The target is a DNA-binding response regulator of the OmpR family: MPYTILVADDEPAIRTMLEVILSADGHEIVAVPDGKAALDYLRDHTPDVMLLDIKMPHMDGFEICSRVKRVKRLRDTPVLLLTGFDDDQTRDHAKLVGADDIVYKPLSGKNLRGRVNQLVAARRP

The starting antibody Fv, with VH and VL each numbered sequentially: VH: QVQLVQSGAEVKKPGASVKVSCKAFGYTFIFSPIHWVRQAPGQGLEWVGWISGRSGFANYAQKFQGRVTMTRDTSISTAYMELSRLRSDDTAVYYCARLTVLPDLKHIWGQGTMVTVSS VL: DIQMTQSPSSVSASVGDRVTIACRASESIYDWLNWYQQRPGKAPQLLIYAASNLESGVPSRFSGSGSGTDFTLTINSLQPEDFATYYCQQQLSILYTFGGGTKLEIK

Predicted starting complex, target first:
């Protein structure tokens, strides 16, 4: 039942908020501060879902998503991109890299938990 | 047609700097990073670094840290690589490239820019 | 940095031969490995991604295998156009690295 969720966001307040929101459903949260730390974790771990901020130092969420979706071990892991901008260019980029969802800031706890649970459930019965 | 077009060949003296440009055509520049790869005459490929088109963050190979600066101008879809304190072993062809991991996009290499460093 | 070591540095072969090129990573890169072909005077071209997947348009005589630290590119039934230099490249790290290359020459 409990899933492992990778959360990558360079803002500590956002990481803390995401941990609180997602832990409410009993999930295990791995929170990292940037794309380098995210990629380092993914070298030998397979989370059940990833929440990636698109604006991060070293490597943004689009690039991480691209790499994840190309590798057999990771490509079926759902990727939700986090963004403060809802524009056509951002949506087109997310589709190009194969993101499973886009979640817009500011975050709604109920909405976010619903989206995460829905994507993980669709991947596994 | 998707292509990367680089600035022309350069001849420099030791201690100088060189700045190579790379203009993207036919795709949305900010959707893919630009990588820089060099190849000295008769030698293998050496990765120099990459720059995000969207954010402008750059990551450099350790060998070049402190001597290389990568920038970009999204308004003209152009990436730049500047290498300073040149020495003779920096003589190489410098390529820019889109080295995408996306299966629907092809890799694109620029034509290469020869940089010759001689006294 | 993740070091990539190719062997041999060169190989002589004839049209129709089977050739195997090895690549070793200094630490596990799982299957995050690409293979490139470079003809003289040309930019490199991607052949294999994620250790074993053929890039679109690449002939089926090329194949890749391996995971972890040890990887192999195999060319079955060499053709005249296959005489080139081959590079492996790891894509696990933010910082990419290429192998030293293997020059395939006509015997």
């Amino acid at each position: 039942m409990p899933y492992t969720i990778l959360v990558a966001d360079d803002e500590p307040a956002i990481r803390t908020m995401l941990e609180v929101i997602l832990s409410a459903d009993g999930h295990e949260i791995v929170a990292v501060p940037d794309g380098k730390a995210a990629l380092d974790y993914l070298r030998d771990h397979t989370p059940d879902v990833m929440l990636l901020d698109i604006k991060m130092p070293h490597m943004d969420g689009f690039e991480i998503c691209s790499r994840v979706k190309r590798v057999k071990r990771l490509r079926d892991t759902p990727v939700l991109l986090l963004t403060g901008f809802d524009d056509d260019q951002t949506r087109d980029h997310a589709k190009l890299v194969g993101a499973d969802d886009i979640v817009y800031k500011p975050l709604s706890g109920k909405n976010l938990r619903g989206r995460v649970n829905q994507l993980v459930a669709a991947r596994r019965p | 047609q998707v292509q990367l077009v680089q600035s022309g060949a350069e001849v420099k003296k030791p201690g100088a700097s060189v700045k190579v440009s790379c203009k993207a055509f036919g795709y949305t520049f900010i959707f893919s990073p630009i990588h820089w790869v060099r190849q000295a005459p008769g030698q293998g490929l050496e990765w120099v670094g990459w720059i995000s088109g969207r954010s402008g963050f750059a990551n450099y190979a350790q060998k070049f840290q402190g001597r290389v600066t990568m920038t970009r101008d999204t308004s003209i879809s152009t990436a730049y690589m500047e290498l300073s304190r040149l020495r003779s072993d920096d003589t190489a062809v410098y390529y820019c490239a889109r080295l995408t991991v996306l299966p629907d996009l092809k890799h694109i290499w620029g034509q290469g820019t020869m940089v010759t460093v001689s006294s | 940095d993740i070091q990539m070591t190719q062997s041999p540095s060169s190989v002589s072969a004839s049209v129709g031969d089977r050739v195997t090129i090895a690549c070793r990573a200094s630490e596990s890169i799982y299957d995050w490995l690409n293979w490139y072909q470079q003809r003289p005077g040309k930019a490199p071209q991607l052949l294999i991604y994620a250790a074993s997947n053929l890039e679109s348009g690449v002939p089926s005589r090329f194949s890749g295998s391996g995971s972890g630290t040890d990887f192999t590119l195999t060319i079955n039934s060499l053709q005249p156009e296959d005489f080139a230099t081959y590079y492996c490249q790891q894509q696990l790290s933010i910082l990419y690295t290429f192998g030293g290359g293997t020059k395939l020459e006509i015997k």

No binding was measured, and every structure and outcome here is a computed prediction.

## Round 1: CDR-H1 and CDR-H2

Weaker or stronger: the starting design with VH F31L, VH P33L and VH S52D? Weaker, by prediction. VH F31 originally lies against target D92, H93 and L96, with a backbone hydrogen bond to H93, while VH P33 and VH S52 graze target E63 and D60, respectively. The variant cannot be placed reliably. Losing the aromatic ring may hurt, as may putting an acid beside target D60. The starting design remains our reference.

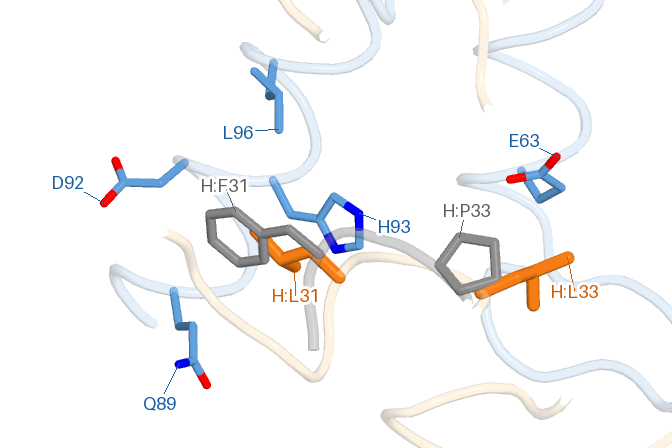
VH F31L and VH P33L laid onto the earlier pose near target E63, D92, H93 and L96, with old side chains gray, new ones orange and target residues blue. In every panel, a dashed line is a polar contact in that particular model; a bond that most other predictions lack is treated as absent in the text.

## Round 2: Three hydrophobic positions

Do VH F57L, VH L102K and VL L92F loosen or tighten the grip? They are predicted to loosen it greatly. In the reference, VH F57 meets target P57, VL L92 meets target R43, and VH L102 nestles against target S66, L96 and V97. No dependable pose emerges afterward. Lysine may suit that partly hydrophobic patch poorly, though the three effects cannot be separated.

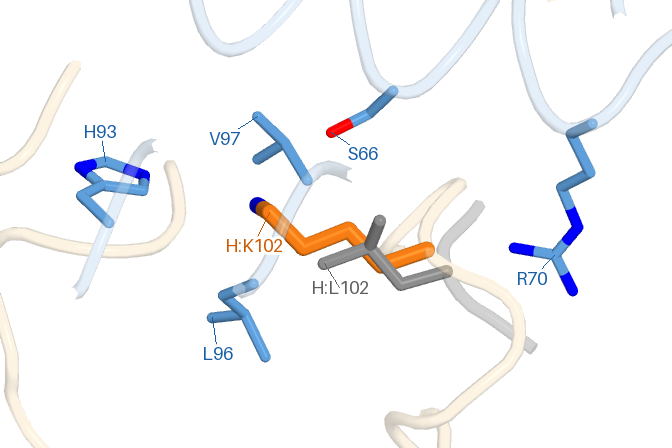
VH L102K with target S66, R70, L96 and V97.

## Round 3: A histidine and two glutamates

VH I30H, VH V101E and VL L92E: good idea or bad for binding? Bad, with a steep predicted drop. VH I30 only skims target Q89 and H93, but VH V101 fits against target S66, R67 and R70. Both new glutamates replace residues that touch arginines, yet the model finds no convincing complex. Nearby opposite charges evidently do not guarantee a gain.

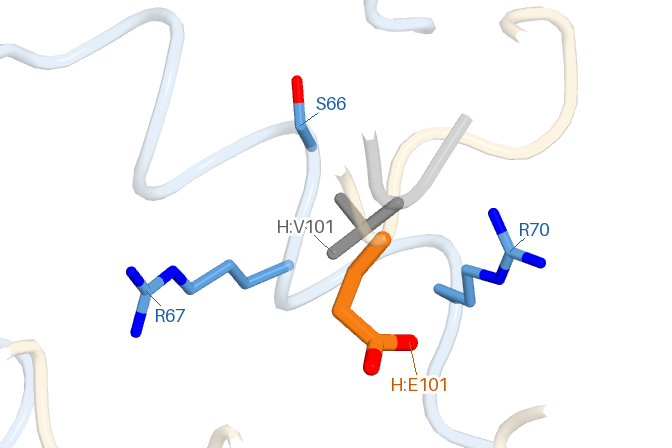
VH V101E laid onto the earlier pose, with target S66, R67 and R70.

## Round 4: VL position 92

Is complex formation favored or disfavored by VL L92E alone? Disfavored, the model says. The CDR-L3 leucine rests against target R43, with which glutamate could in principle pair. The variant's placement is too uncertain to show such a bridge, so contacts do not explain the loss.

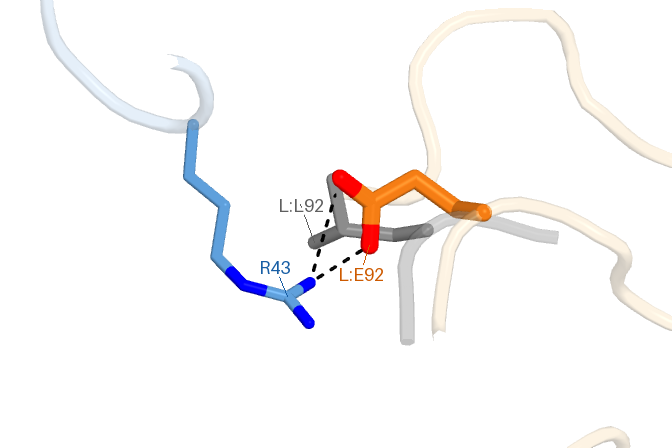
VL L92E with target R43.

## Round 5: An amide in CDR-H3

What is the net effect of VH L102N? Essentially none on predicted binding. Leucine's contacts with target S66, L96 and V97 go, along with a backbone hydrogen bond to target R70. Asparagine instead hydrogen-bonds to the backbone of target L96, plausibly an even trade. The reference keeps leucine.

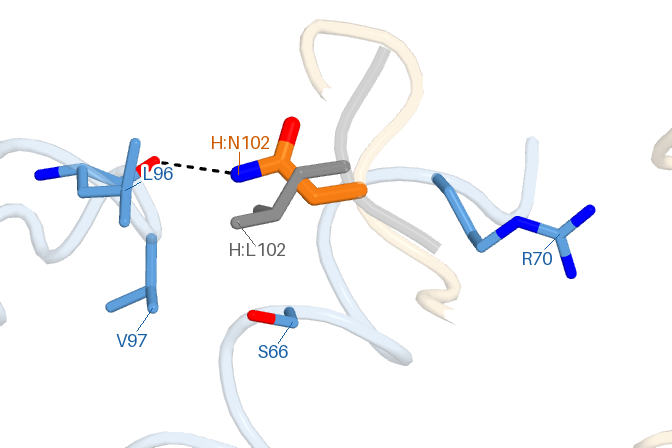
VH L102N with target S66, R70, L96 and V97.

## Round 6: An arginine in CDR-H3

Does VH L102R improve binding? No, predicted binding is far worse. Leucine's fit against target L96 and V97 gives way to a complex the model cannot settle. With one mutation, the position responsible is clear. A long, positive side chain probably crowds this patch or is repelled by target R70, problems a small, neutral asparagine would avoid.

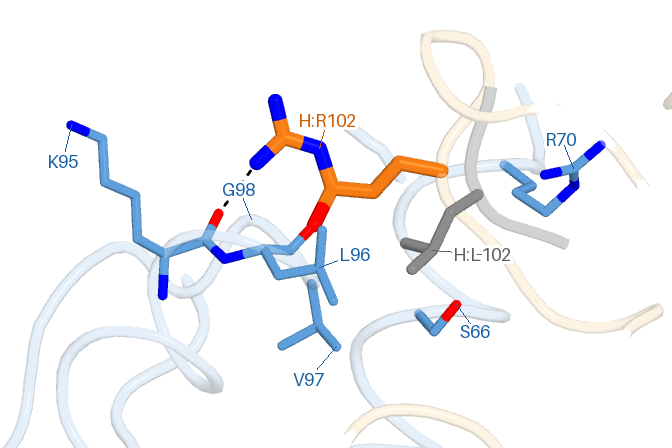
VH L102R with target S66, R70, K95, L96 and V97.

## Round 7: CDR-H2 and CDR-L3

Weaker or stronger: the binder with VH W50H, VH F57Y and VL L92E? Stronger in the prediction, and it becomes the reference. VL E92 now forms a salt bridge with target R43, and VH Y57 reaches target H58 as well as P57. VH H50 gives up tryptophan's contact with target M59 and just brushes target H58. Elsewhere, VH N59 gains a hydrogen bond to that histidine, while target R70 leaves VH V101 and VL Y49 for VL W32.

Recall that VL L92E alone is unfavorable. The CDR-H2 changes may allow a seating in which its bridge can form, but no single mutation earns the credit.

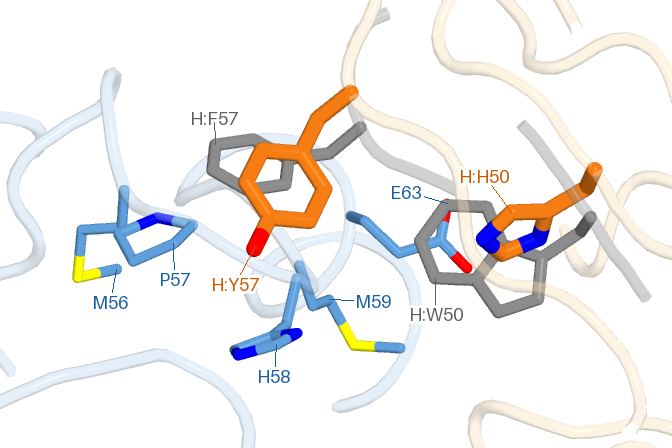
VH F57Y and VH W50H with target M56, P57, H58 and M59.

## Round 8: VH position 59

Does VH N59F weaken or strengthen the grip? It weakens the modelled grip severely. Asparagine hydrogen-bonds to both the backbone and the side chain of target H58. Phenylalanine is bulkier and can make neither bond, which probably explains why no trustworthy pose remains.

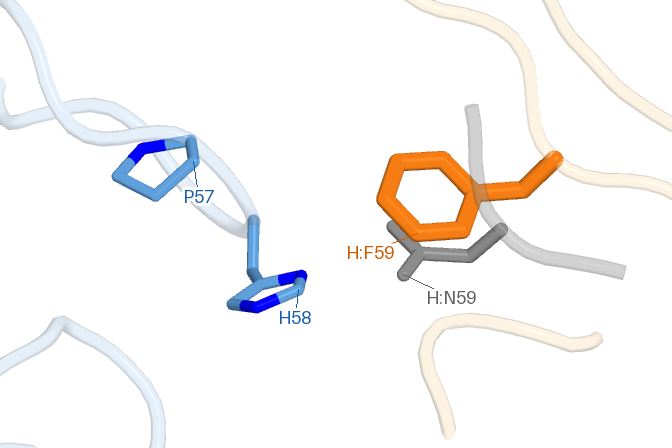
VH N59F with target P57 and H58.

## Round 9: VL position 30

VL Y30E: good idea or bad? Good, as predicted affinity rises, and the mutation is carried forward. The CDR-L1 tyrosine leans on target R43 and hydrogen-bonds to its backbone, whereas glutamate makes only glancing contact with target R43 and R73. Direct contacts therefore do not explain the gain. Longer-range attraction to those arginines might.

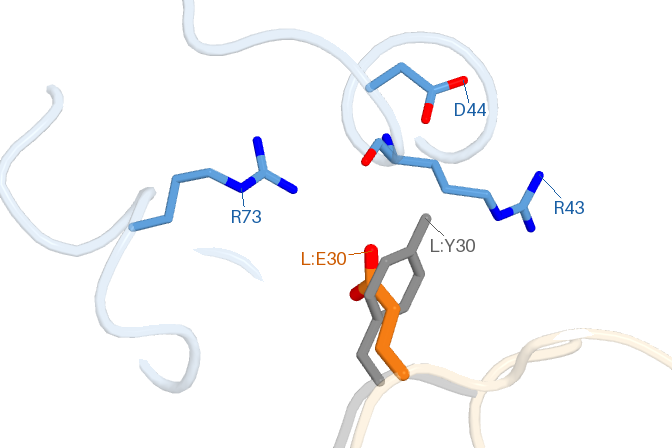
VL Y30E with target R43, D44 and R73.

## Round 10: Three loops at once

Is complex formation favored by VH Y57L, VH L105A and VL E92F? It is heavily disfavored in the calculation, which yields no reliable arrangement. Together these mutations remove the ring against target P57, shorten the leucine touching target L96, and abolish the charge paired with target R43. Any of those losses could contribute.

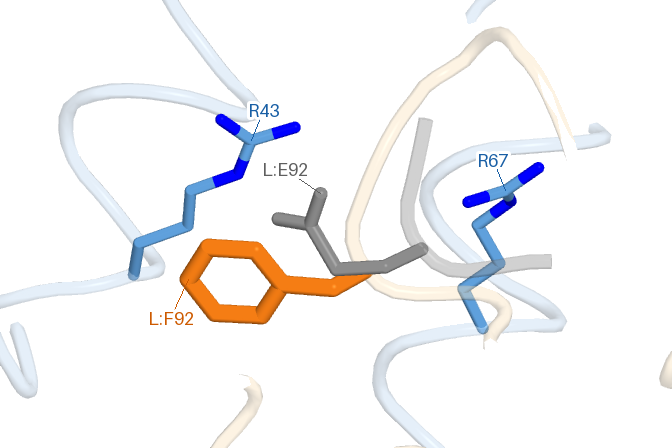
VL E92F with target R43 and R67.

## Round 11: VL position 91

What is the net effect of adding VL Q91D to the reference? A net loss in predicted binding. Aspartate retains the backbone hydrogen bond to target R67 and adds a salt bridge to target R70. However, VL D31 loses its own bridge to that arginine, so the two acids may be competing for one partner. The reference stands.

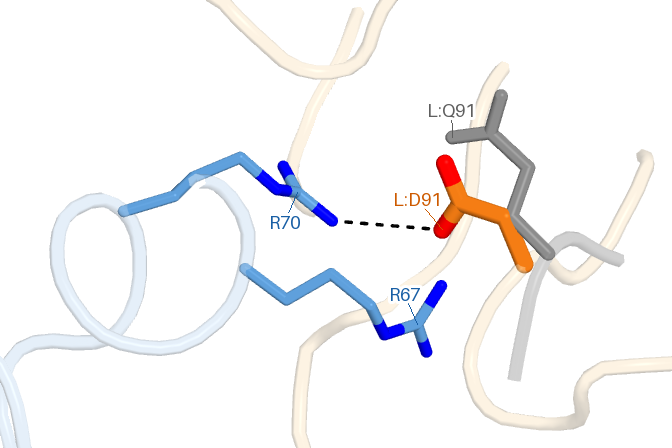
VL Q91D with target R67 and R70.

## Round 12: CDR-H3, CDR-L2 and CDR-L3

Do VH L102F, VL A50S and VL Y96H improve binding? No, they make computed binding much worse and leave the pose unresolved. Beforehand, VL A50 and VL Y96 lightly touch target R70 and R67, respectively, while VH L102 sits against target S66 and L96. A rigid phenyl ring may be too large there, although the VL mutations could also be responsible.

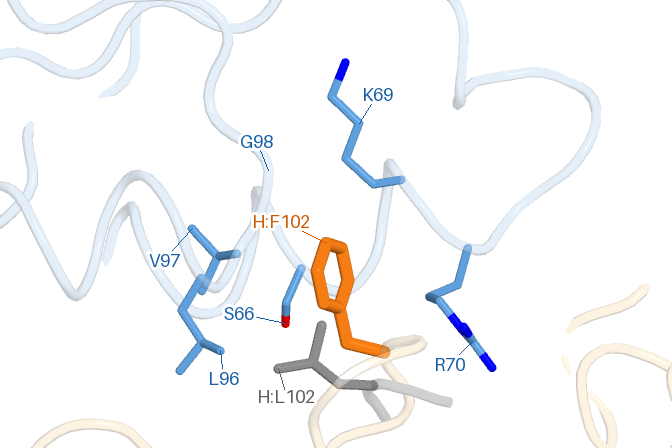
VH L102F with target S66, K69, R70, L96 and V97.

## Round 13: VH position 55

Weaker or stronger: the binder with VH S55T? Stronger, according to the model, giving us a new reference. Serine has no consistent partner, but threonine rests against target K55, and nearby VH S52 gains a hydrogen bond to target D60. The added methyl group plausibly supplies contact surface and steadies CDR-H2.

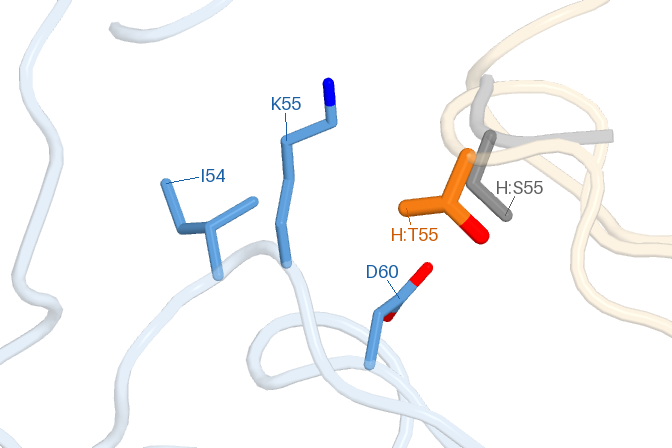
VH S55T with target I54, K55 and D60.

## Round 14: VH position 57

Does VH Y57F loosen or tighten the grip? Neither, as the predicted grip is essentially unchanged. Tyrosine now covers target M56 and P57, and phenylalanine retains the P57 contact. This suggests that the ring against proline matters more than the hydroxyl. Tyrosine stays in the reference.

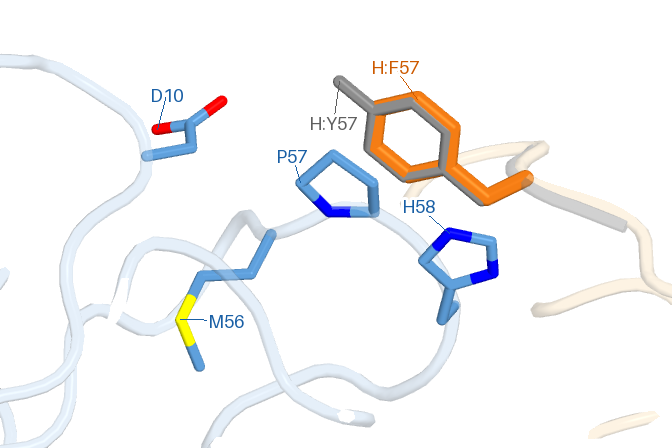
VH Y57F with target M56, P57 and H58.

## Round 15: Three charged side chains

VH Y57D, VH L102R and VL Y96D: good idea or bad? Bad, as expected binding falls sharply and no credible placement is found. Aspartates replace the ring against target M56 and P57 and the ring near target R67. Arginine replaces the leucine at target S66 and L96, a mutation already damaging alone in round 6 and so a likely contributor.

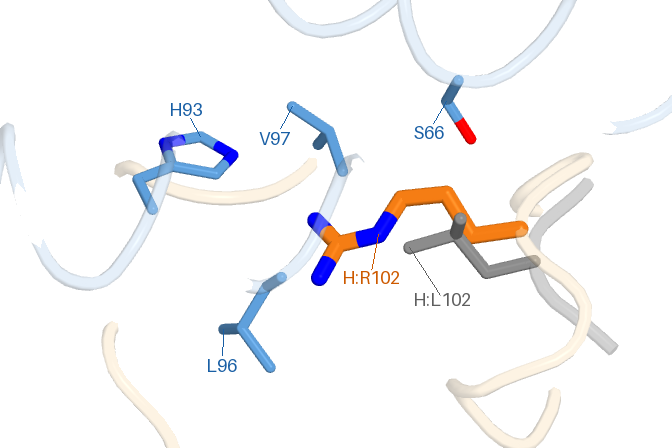
VH L102R with target S66, H93, L96 and V97.

## Round 16: VL position 94

Is complex formation favored or disfavored by VL I94P? Disfavored in the prediction, so isoleucine stays. It contacts target K36 and L39, whereas proline meets target M59. That exchange may be a poor one, or proline's constrained backbone may distort CDR-L3.

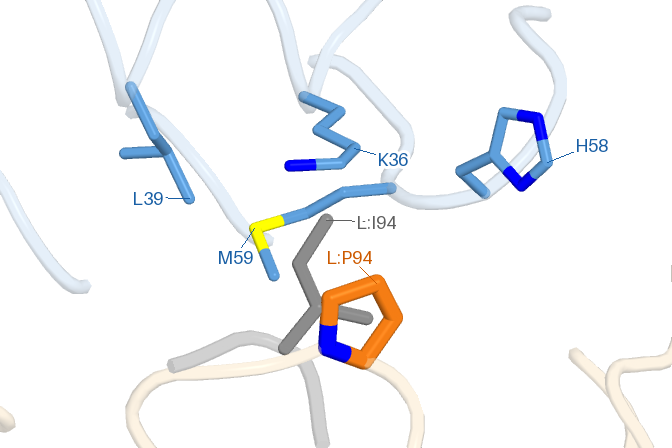
VL I94P with target K36, L39, H58 and M59.

## Round 17: An amide and two acids

What is the net effect of VH L102N, VL D31E and VL Q91D together? A net gain in predicted binding, and all three are kept. VL E31 gives up the salt bridge to target R70, while VL D91 takes it over and makes backbone hydrogen bonds to target R67 and R70. VH N102 again trades leucine's packing for a hydrogen bond to the backbone of target L96.

Elsewhere, VH V101 regains target R70 and VH L105 regains target L96, while VH P33, VL W32 and VL I94 lose target E63, R67 and K36, respectively. Tried singly on earlier references, VH L102N is neutral and VL Q91D unfavorable. Perhaps VL D31E relieves the competition for target R70, but it is never tested alone.

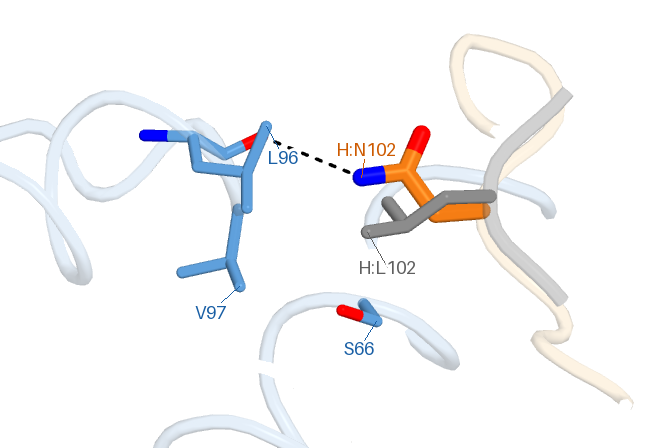
VH L102N with target S66, L96 and V97.

## What does this target want?

The round 17 design is the best overall, with far better predicted binding than the start. It carries VH W50H, S55T, F57Y and L102N, together with VL Y30E, D31E, Q91D and L92E.

Its sequence is: VH: QVQLVQSGAEVKKPGASVKVSCKAFGYTFIFSPIHWVRQAPGQGLEWVGHISGRTGYANYAQKFQGRVTMTRDTSISTAYMELSRLRSDDTAVYYCARLTVNPDLKHIWGQGTMVTVSS VL: DIQMTQSPSSVSASVGDRVTIACRASESIEEWLNWYQQRPGKAPQLLIYAASNLESGVPSRFSGSGSGTDFTLTINSLQPEDFATYYCQQDESILYTFGGGTKLEIK

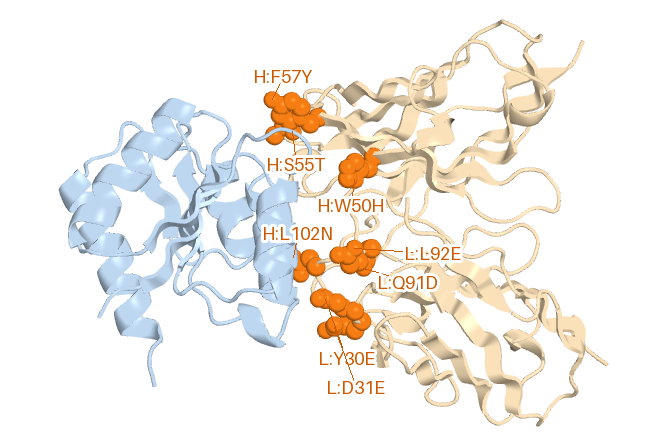
The final complex, with the target pale blue, the binder pale orange and side chains that differ from the start as orange spheres.

Along the target loop from K55 to H58, the predictions favor threonine at VH 55, an aromatic ring at VH 57 and a hydrogen-bonding asparagine at VH 59. Against the target helix from Q89 to L96, they retain hydrophobic VH I30, F31 and L105, with either leucine or asparagine at VH 102. VH R54 contacts target F62 and T90, and VH V101 lies against target S66, R67 and R70, though neither position is probed alone.

Facing the target's arginines, the predictions favor acids on VL: glutamate at 30, glutamate at 92 to pair with target R43, and aspartate at 91 to pair with target R70. The latter two appear in improved designs only alongside other mutations.

They disfavor arginine at VH 102, and possibly other large side chains there, as well as phenylalanine at VH 59 and proline at VL 94. They also suggest caution about adding an acid beside a target arginine that already has a partner.